# Side chains at the interface of a minibinder and a plasmid stabilization protein

The starting design was a 79-residue minibinder that laid a three-stranded sheet against its target, a bacterial plasmid stabilization system protein.

Target sequence: MRRVRVRKIARTEISAAFDWYLERSPAAARQFLDAVDEVITAIEDSPLRHPIIRGRLRRVLVRRFPYAVYYKVYSSTISVIGVIHGHRHPDTWLERAQ

Starting design: MVELKNVIYREGDYYVILILASRPDDSPDVYELGSKRFSVKAPKVSDEKLEEIRREAQRLFNEGADADEIARRLAAMLQ

Folding the sequences together gives this model.
Amino acid sequence: MRRVRVRKIARTEISAAFDWYLERSPAAARQFLDAVDEVITAIEDSPLRHPIIRGRLRRVLVRRFPYAVYYKVYSSTISVIGVIHGHRHPDTWLERAQ
Amino acid sequence: MVELKNVIYREGDYYVILILASRPDDSPDVYELGSKRFSVKAPKVSDEKLEEIRREAQRLFNEGADADEIARRLAAMLQ
């Protein structure tokens, strides 16, 4: 089974989103964490099931939250490239997706 | 950058513990992310005790504990 690893920017995006929801309420932060954990589990279980958006980049939507997780699959790892608010086009952050 | 976020809040008769921890992996631009949510039924504790518990969480993180280990320790301190 491939290991899931997170790029520095994607980690920062998760941390910032967590803080944003925590400012609303601890319960909102909890729900966000649960939704992200669900996406990570889904990627680990079926990394190739989710649609390719461009090149080798794949996307999974975070349930109930306006975020999408972007990732690439390698032989031994899954690299989470971004956790992006809304459904912005990859062109707005394409450089790091390379 | 290593980072620990821990949130302890009260909901009814329970404390809810949220842990988000990240560490660099084998590469400087790659991180391992860990998270844990845990609830424990316990009597209300003083603000001084909560601050002690938060300090313990940071100490464990600095020693390399993962999110699950930190959550279990904090839950034990609340009981």
């Amino acid at each position: 089974m491939r290991r899931v690893r997170v790029r520095k920017i994607a980690r920062t995006e998760i941390s910032a989103a967590f803080d944003w929801y925590l400012e609303r309420s601890p319960a909102a932060a909890r729900q966000f964490l649960d939704a992200v954990d669900e996406v990570i589990t889904a990627i680990e279980d079926s990394p190739l099931r989710h649609p390719i958006i461009r090149g080798r980049l794949r996307r999974v939507l975070v349930r109930r939250f306006p975020y999408a997780v972007y990732y690439k699959v390698y032989s031994s790892t899954i690299s989470v490239i971004g956790v992006i608010h809304g459904h912005r086009h990859p062109d707005t952050w394409l450089e790091r997706a390379q | 950058m290593v980072e620990l976020k821990n949130v302890i809040y009260r909901e009814g008769d329970y404390y809810v513990i949220l842990i988000l921890a990240s560490r660099p992996d084998d590469s400087p631009d790659v991180y391992e992310l860990g998270s844990k949510r845990f609830s424990v039924k316990a009597p209300k504790v003083s603000d001084e005790k909560l601050e002690e518990i938060r300090r313990e969480a940071q100490r464990l993180f600095n020693e390399g504990a993962d999110a699950d280990e930190i959550a279990r320790r904090l839950a034990a301190m609340l009981q």

The binder's first two strands covered a helical face of the target, with binder V7, L18 and L20 gathered around target F18 and salt bridges on either side. Binder D29 and Y31 made backbone hydrogen bonds to target K8 and V6, along a short strand and the start of a helix. All structures and binding effects described here were computed, and experiments would be needed to confirm them.

1. K5Q had a strongly negative predicted effect against the starting design. On the binder's first strand, K5 had formed a salt bridge with target D19, hydrogen-bonded to target S15 and lain against target F18. With glutamine, the binder could not be placed reliably, so there were no new contacts to interpret. Lysine's charge and reach may both have mattered.

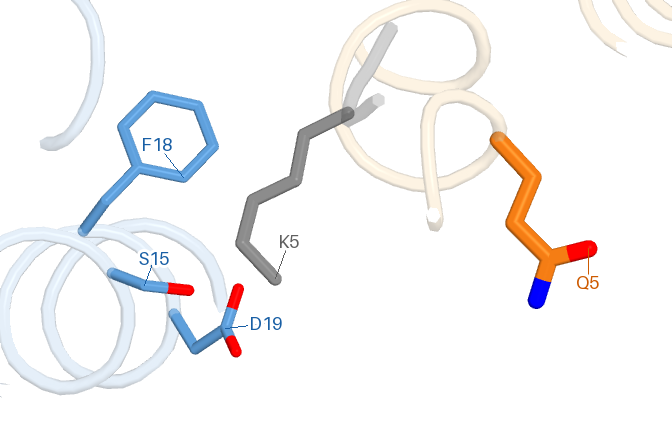
K5Q laid onto the earlier pose, with the old side chain gray, the new one orange, and target S15, F18 and D19 blue. Here and below, any dashes link polar atoms that lie close in one sampled model; the discussion ignores those that don't recur across predictions.

2. For L33D, the predicted effect was also strongly negative. Binder L33, on the third strand, had rested against target I14, and the variant yielded no dependable pose. A carboxylate is costly to strip of water, which probably made it a poor neighbor for that hydrophobic side chain.

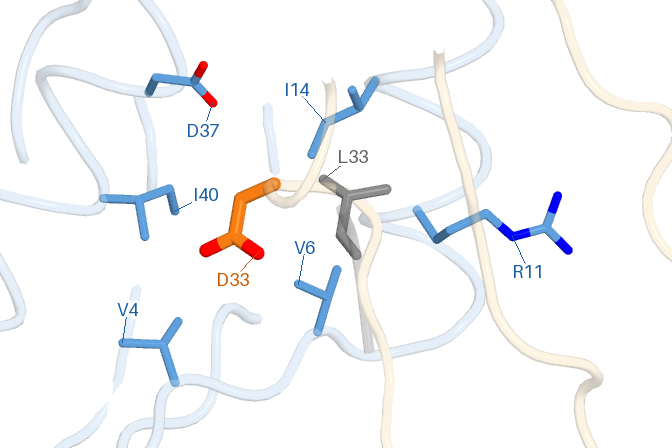
L33D laid onto the earlier pose, among target V4, V6, R11, I14, D37 and I40.

3. D25V produced a large positive predicted effect and became the current lead. In a binder loop, aspartate had formed a salt bridge with target R5, whereas valine simply packed against it. Elsewhere, binder D29 gained a salt bridge to target R7, and binder R37 settled against target D37. Exposed ion pairs often contribute little, so nonpolar contact with the arginine may have been worth more, although the other adjustments could have contributed.

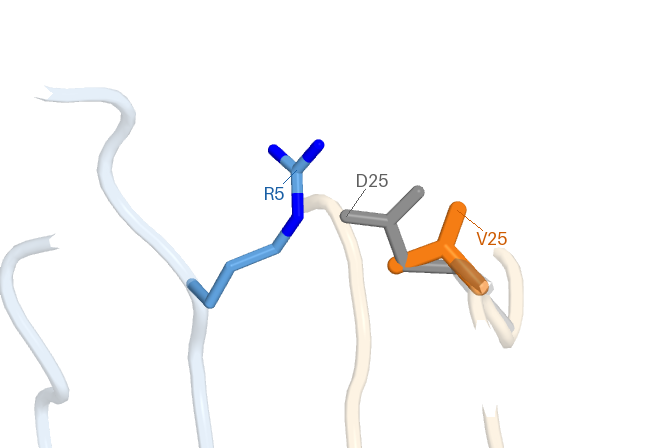
D25V beside target R5.

4. D29W, made with V25 now in place, was strongly negative in its predicted effect. Tryptophan preserved this loop position's backbone hydrogen bond to target K8 but gave up the salt bridge to target R7. Binder R37 also lost contacts with target L33 and D37. A small, acidic residue appeared to suit this basic stretch better than a bulky ring.

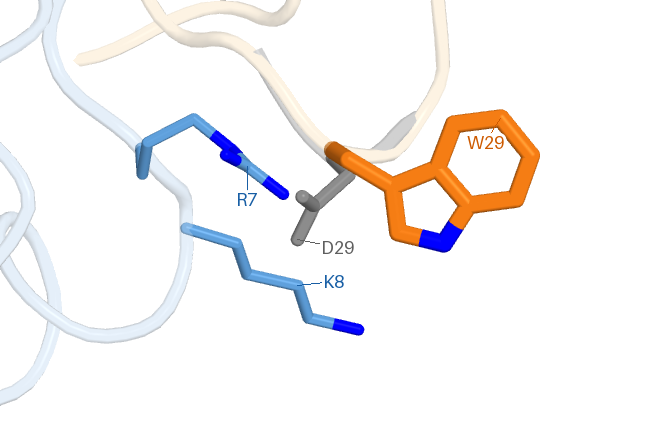
D29W with target R7 and K8.

5. With Y31R, the predicted effect was large and negative. On the third strand, tyrosine had nestled among target V6, K8 and R11 and hydrogen-bonded to that arginine. The replacement kept the backbone bond to target V6, but lost target R11 and brought a positive charge close to target K8. Repulsion was a likely cause, together with lost packing at binder L18 and L20.

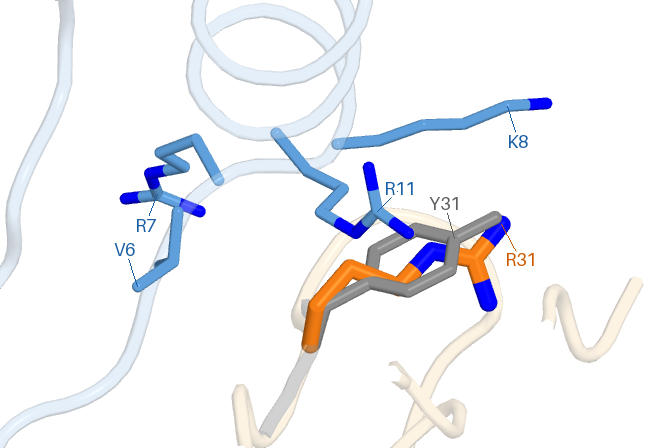
Y31R among target V6, R7, K8 and R11.

6. S22D carried a strongly negative predicted effect. The serine, on the second strand, had sat against target R11. An acid beside an arginine might have seemed attractive, yet no trustworthy pose emerged. Perhaps the site had too little room or water for a carboxylate, but the contacts could not settle that.

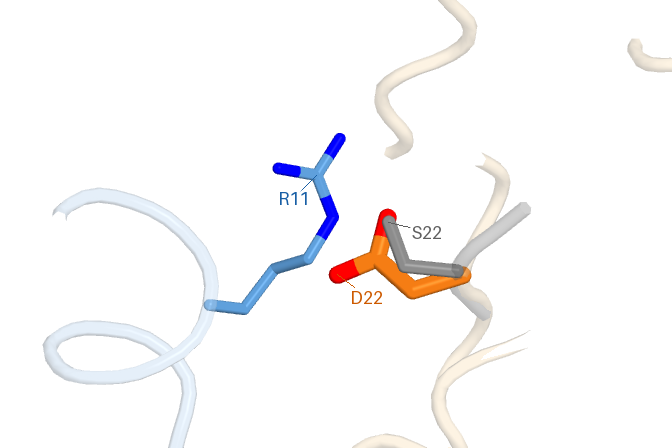
S22D next to target R11.

7. The predicted effect of E3R was neutral, and the current lead stood. Glutamate on the first strand had made a salt bridge to target R11 and a hydrogen bond to target S15, while arginine only grazed target R11. New hydrogen bonds to that residue from binder S22 and the backbone of binder V2 may have compensated, as may contact between binder L33 and target I14.

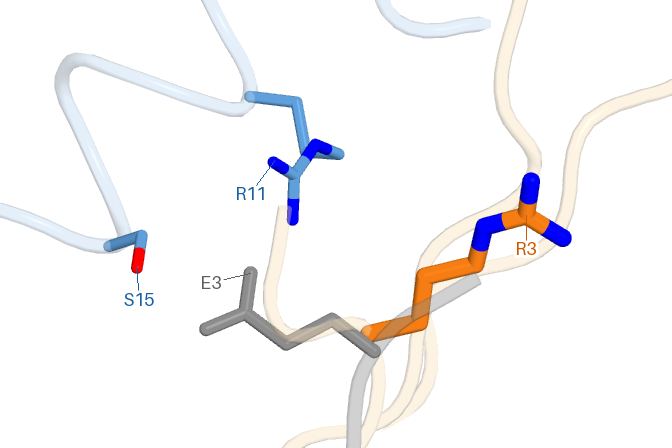
E3R with target R11 and S15.

8. Y9I had a negative predicted effect. Both side chains reached target P26 from the first strand, but with isoleucine, binder L18 parted from target A29, binder L20 from target L33, and binder R37 stopped packing against target D37. The broad ring may have helped seat the rest of the sheet.

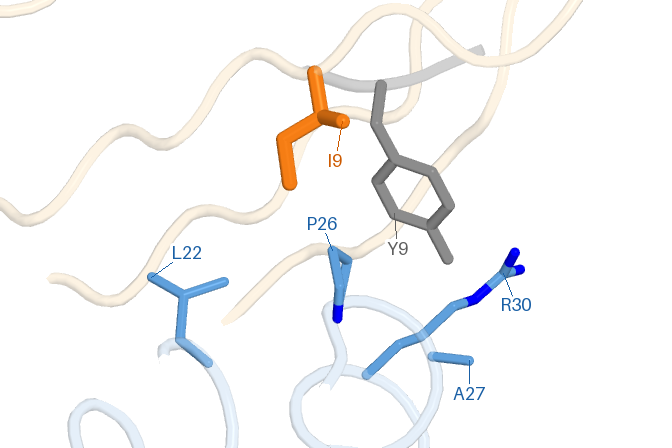
Y9I near target L22, P26, A27 and R30.

9. S39V made no appreciable difference to the prediction and was not kept. Neither residue at this third-strand position held a lasting contact with the target. Nearby, binder S35 gained packing against target L33, while binder R37 lost packing and approached the like charge of target R30, apparently at little net cost.

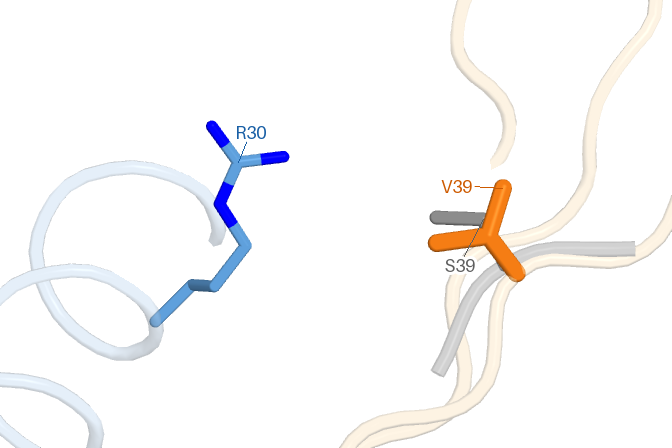
S39V with target R30.

10. L18R brought a large negative predicted effect. From the second strand, leucine had fitted against target F18, A29 and R30. Arginine left the first two, formed salt bridges with target D34 and D37, and hydrogen-bonded to the backbone of target L33. Binder L20 also lost target F18. The new polar contacts evidently could not repay the loss of hydrophobic packing at the center.

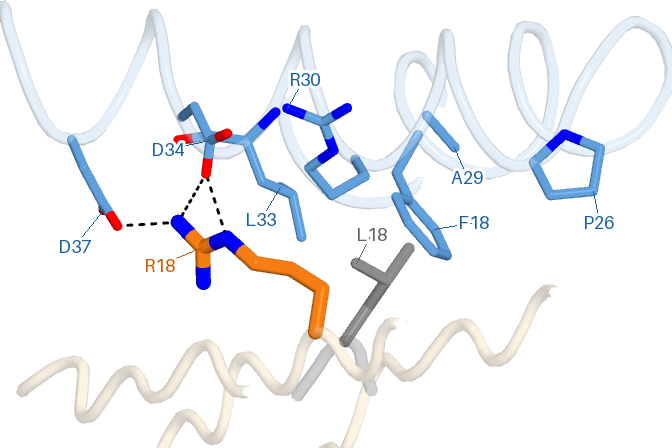
L18R among target F18, P26, A29, R30, L33, D34 and D37.

11. For S39A, the predicted effect was strongly negative. Alanine, like serine, had no stable target contact, yet the binder shifted: its E3 lost its bonds to target R11 and S15, and its V7 left target F18. Local contacts did not explain this. Since valine had been tolerated, alanine's weaker preference for strands was a more plausible cause than the missing hydroxyl.

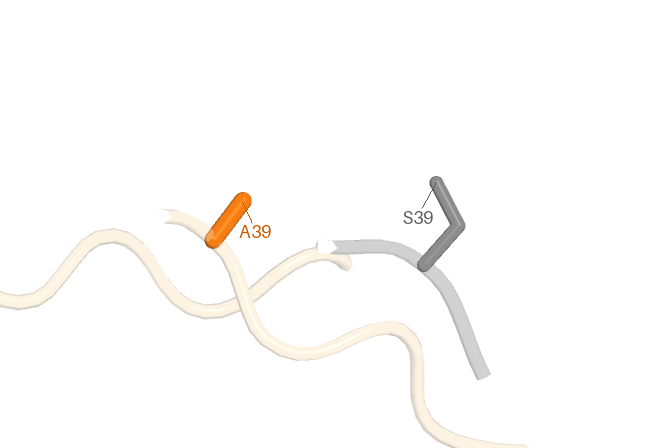
S39A, with the old binder laid onto the new pose and no target residue close enough to draw.

12. Y31L was negative in its predicted effect. Leucine retained the backbone bond to target V6 and still lay against target K8 and R11. It lacked tyrosine's hydrogen bond to target R11 and its packing against target V6, and binder L20 lost target F18. Taken with the larger penalty for arginine, this suggested that an uncharged side chain did part of the job and a ring bearing a hydroxyl did more.

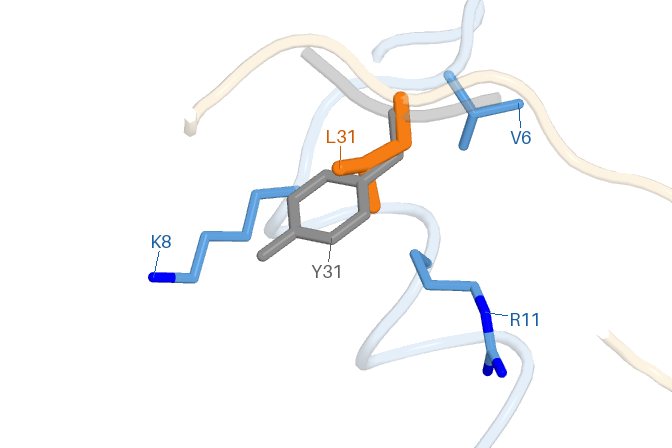
Y31L beside target V6, K8 and R11.

13. V2P had a positive predicted effect, making D25V+V2P the current lead. Neither valine nor proline engaged the target consistently, and binder D29 lost its salt bridge to target R7, so the contacts did not account for the gain. Proline restricts the backbone and may have steadied the loop leading into the first strand.

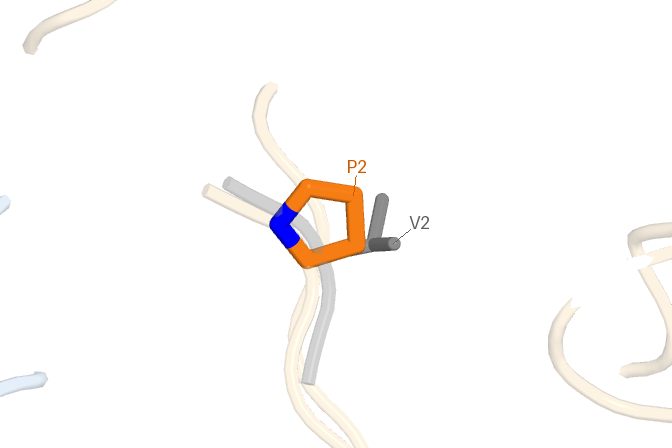
V2P, with no target residue near enough to show.

14. K5Q, now made on the new current lead, again had a strongly negative predicted effect. Glutamine hydrogen-bonded to target S15 and D19 and still touched target F18, but lysine's salt bridge to target D19 was gone. Binder M1, E3 and L18 lost contacts as well. A neutral hydrogen bond seemed a poor substitute for the charge pair.

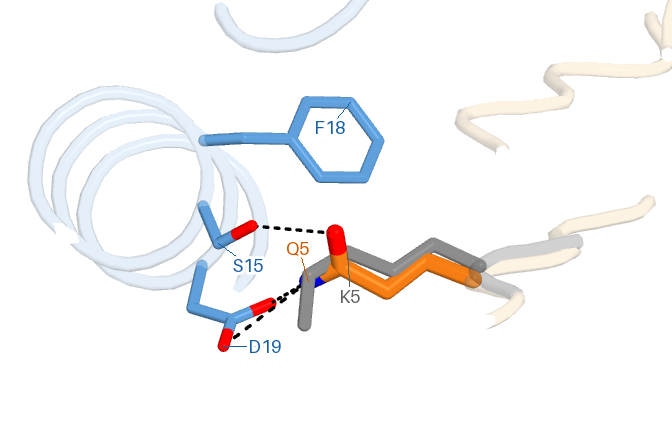
K5Q with target S15, F18 and D19.

15. With E3W, the predicted effect was negative. Tryptophan leaned on target R11 and S15 in place of glutamate's polar bonds. Binder L18 lost target F18, although binder D29 and S35 gained polar contacts. Because arginine had been tolerated here on the previous lead, disturbance from the bulky ring seemed a likelier explanation than loss of the acid alone.

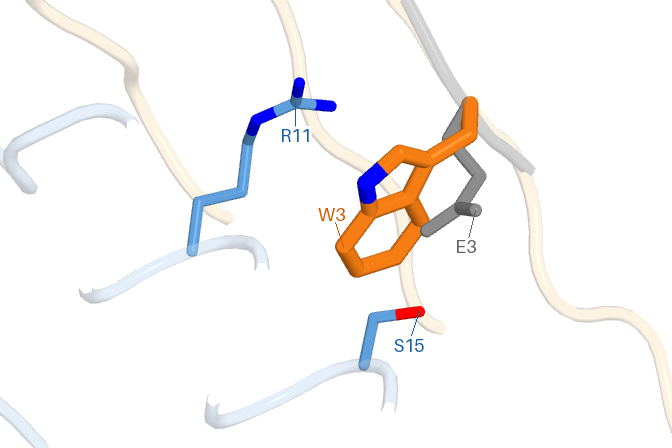
E3W beside target R11 and S15.

16. I19V left the prediction essentially unchanged and was not carried forward. Both side chains only brushed target L33 from the second strand, so removing a methyl group presumably took little from the interface.

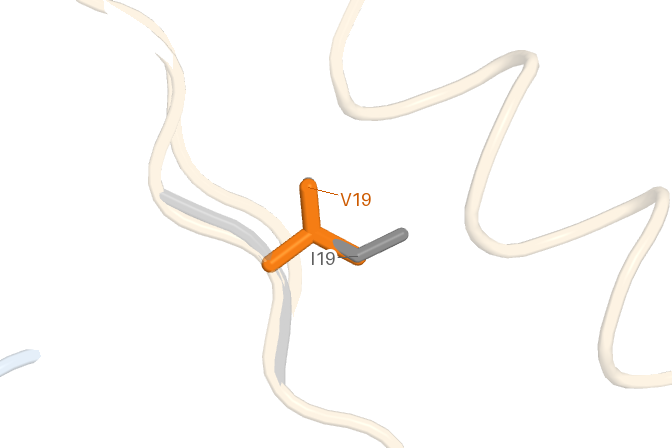
I19V, with no target residue within drawing distance.

17. D26H was neutral in its predicted effect, so the aspartate stayed. It had made only glancing contact with target R5, and histidine found no regular partner. Binder V25 lost its packing against target R5 while binder Y31 gained some against target V6, a hint that valine's earlier benefit did not rest on its own contact alone.

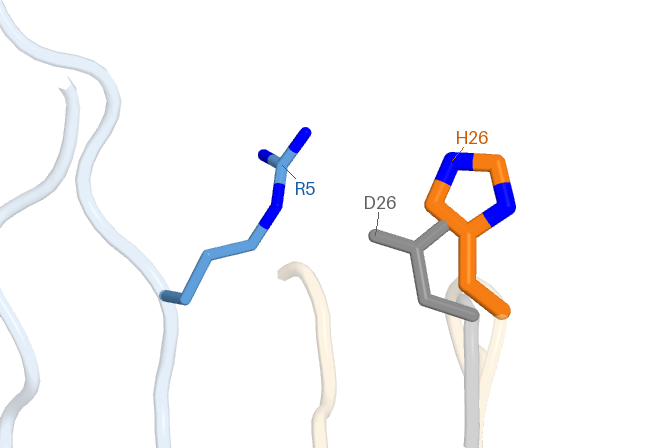
D26H near target R5.

18. For R37I, the predicted effect was neutral, and the current lead remained. On the third strand, arginine had formed salt bridges with target D34 and D37. Isoleucine instead lay against target R30, L33 and D34, while binder S35 picked up packing with target L33 and a hydrogen bond to target D37. These contacts appeared to offset the lost charge pairs.

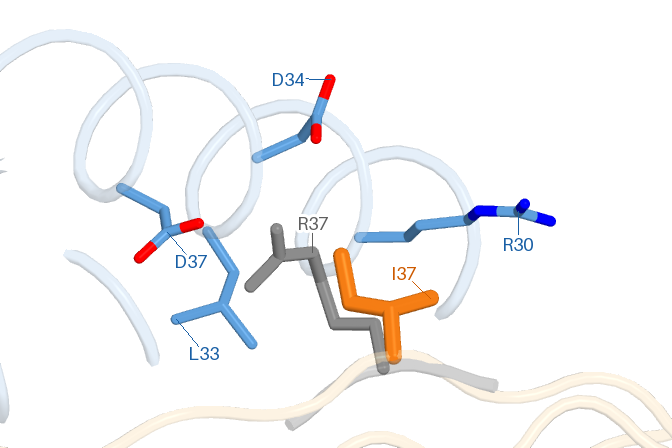
R37I among target R30, L33, D34 and D37.

The best design overall was D25V+V2P, whose predicted effect relative to the start was strongly positive and whose interface was modelled with confidence.

Final design: MPELKNVIYREGDYYVILILASRPVDSPDVYELGSKRFSVKAPKVSDEKLEEIRREAQRLFNEGADADEIARRLAAMLQ

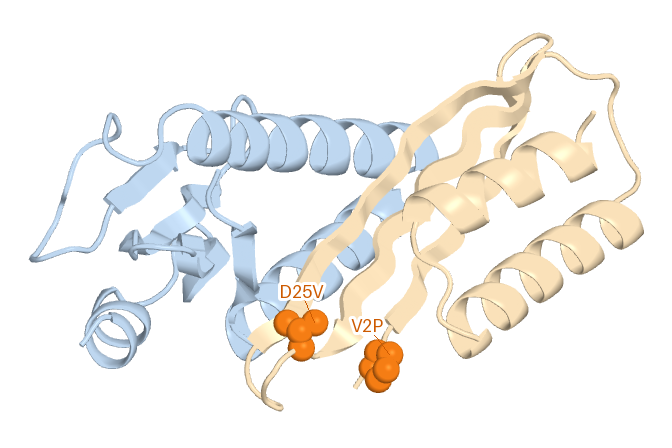
The whole final complex, with the target pale blue, the binder pale orange and the changed side chains, P2 and V25, as orange spheres.

Against this target, the predictions favored a hydrophobic center, with binder V7, L18 and L20 around target F18, flanked by tyrosine at binder position 9 against target P26. They favored lysine at binder position 5, opposite target D19. Along the target's basic stretch, they favored backbone pairing through binder D29 and Y31, with the tyrosine also engaging target R11. In the binder's loops, valine was preferred at position 25 and proline at position 2.

The predictions disfavored the charges tried at binder positions 18, 22, 31 and 33, tryptophan at 3 or 29, aliphatic replacements for the tyrosines at 9 and 31, and alanine at 39. Salt bridges seemed unequal in value: those of binder E3 and R37 could be traded for other contacts, whereas predicted binding was best with the K5 salt bridge and the central packing both intact.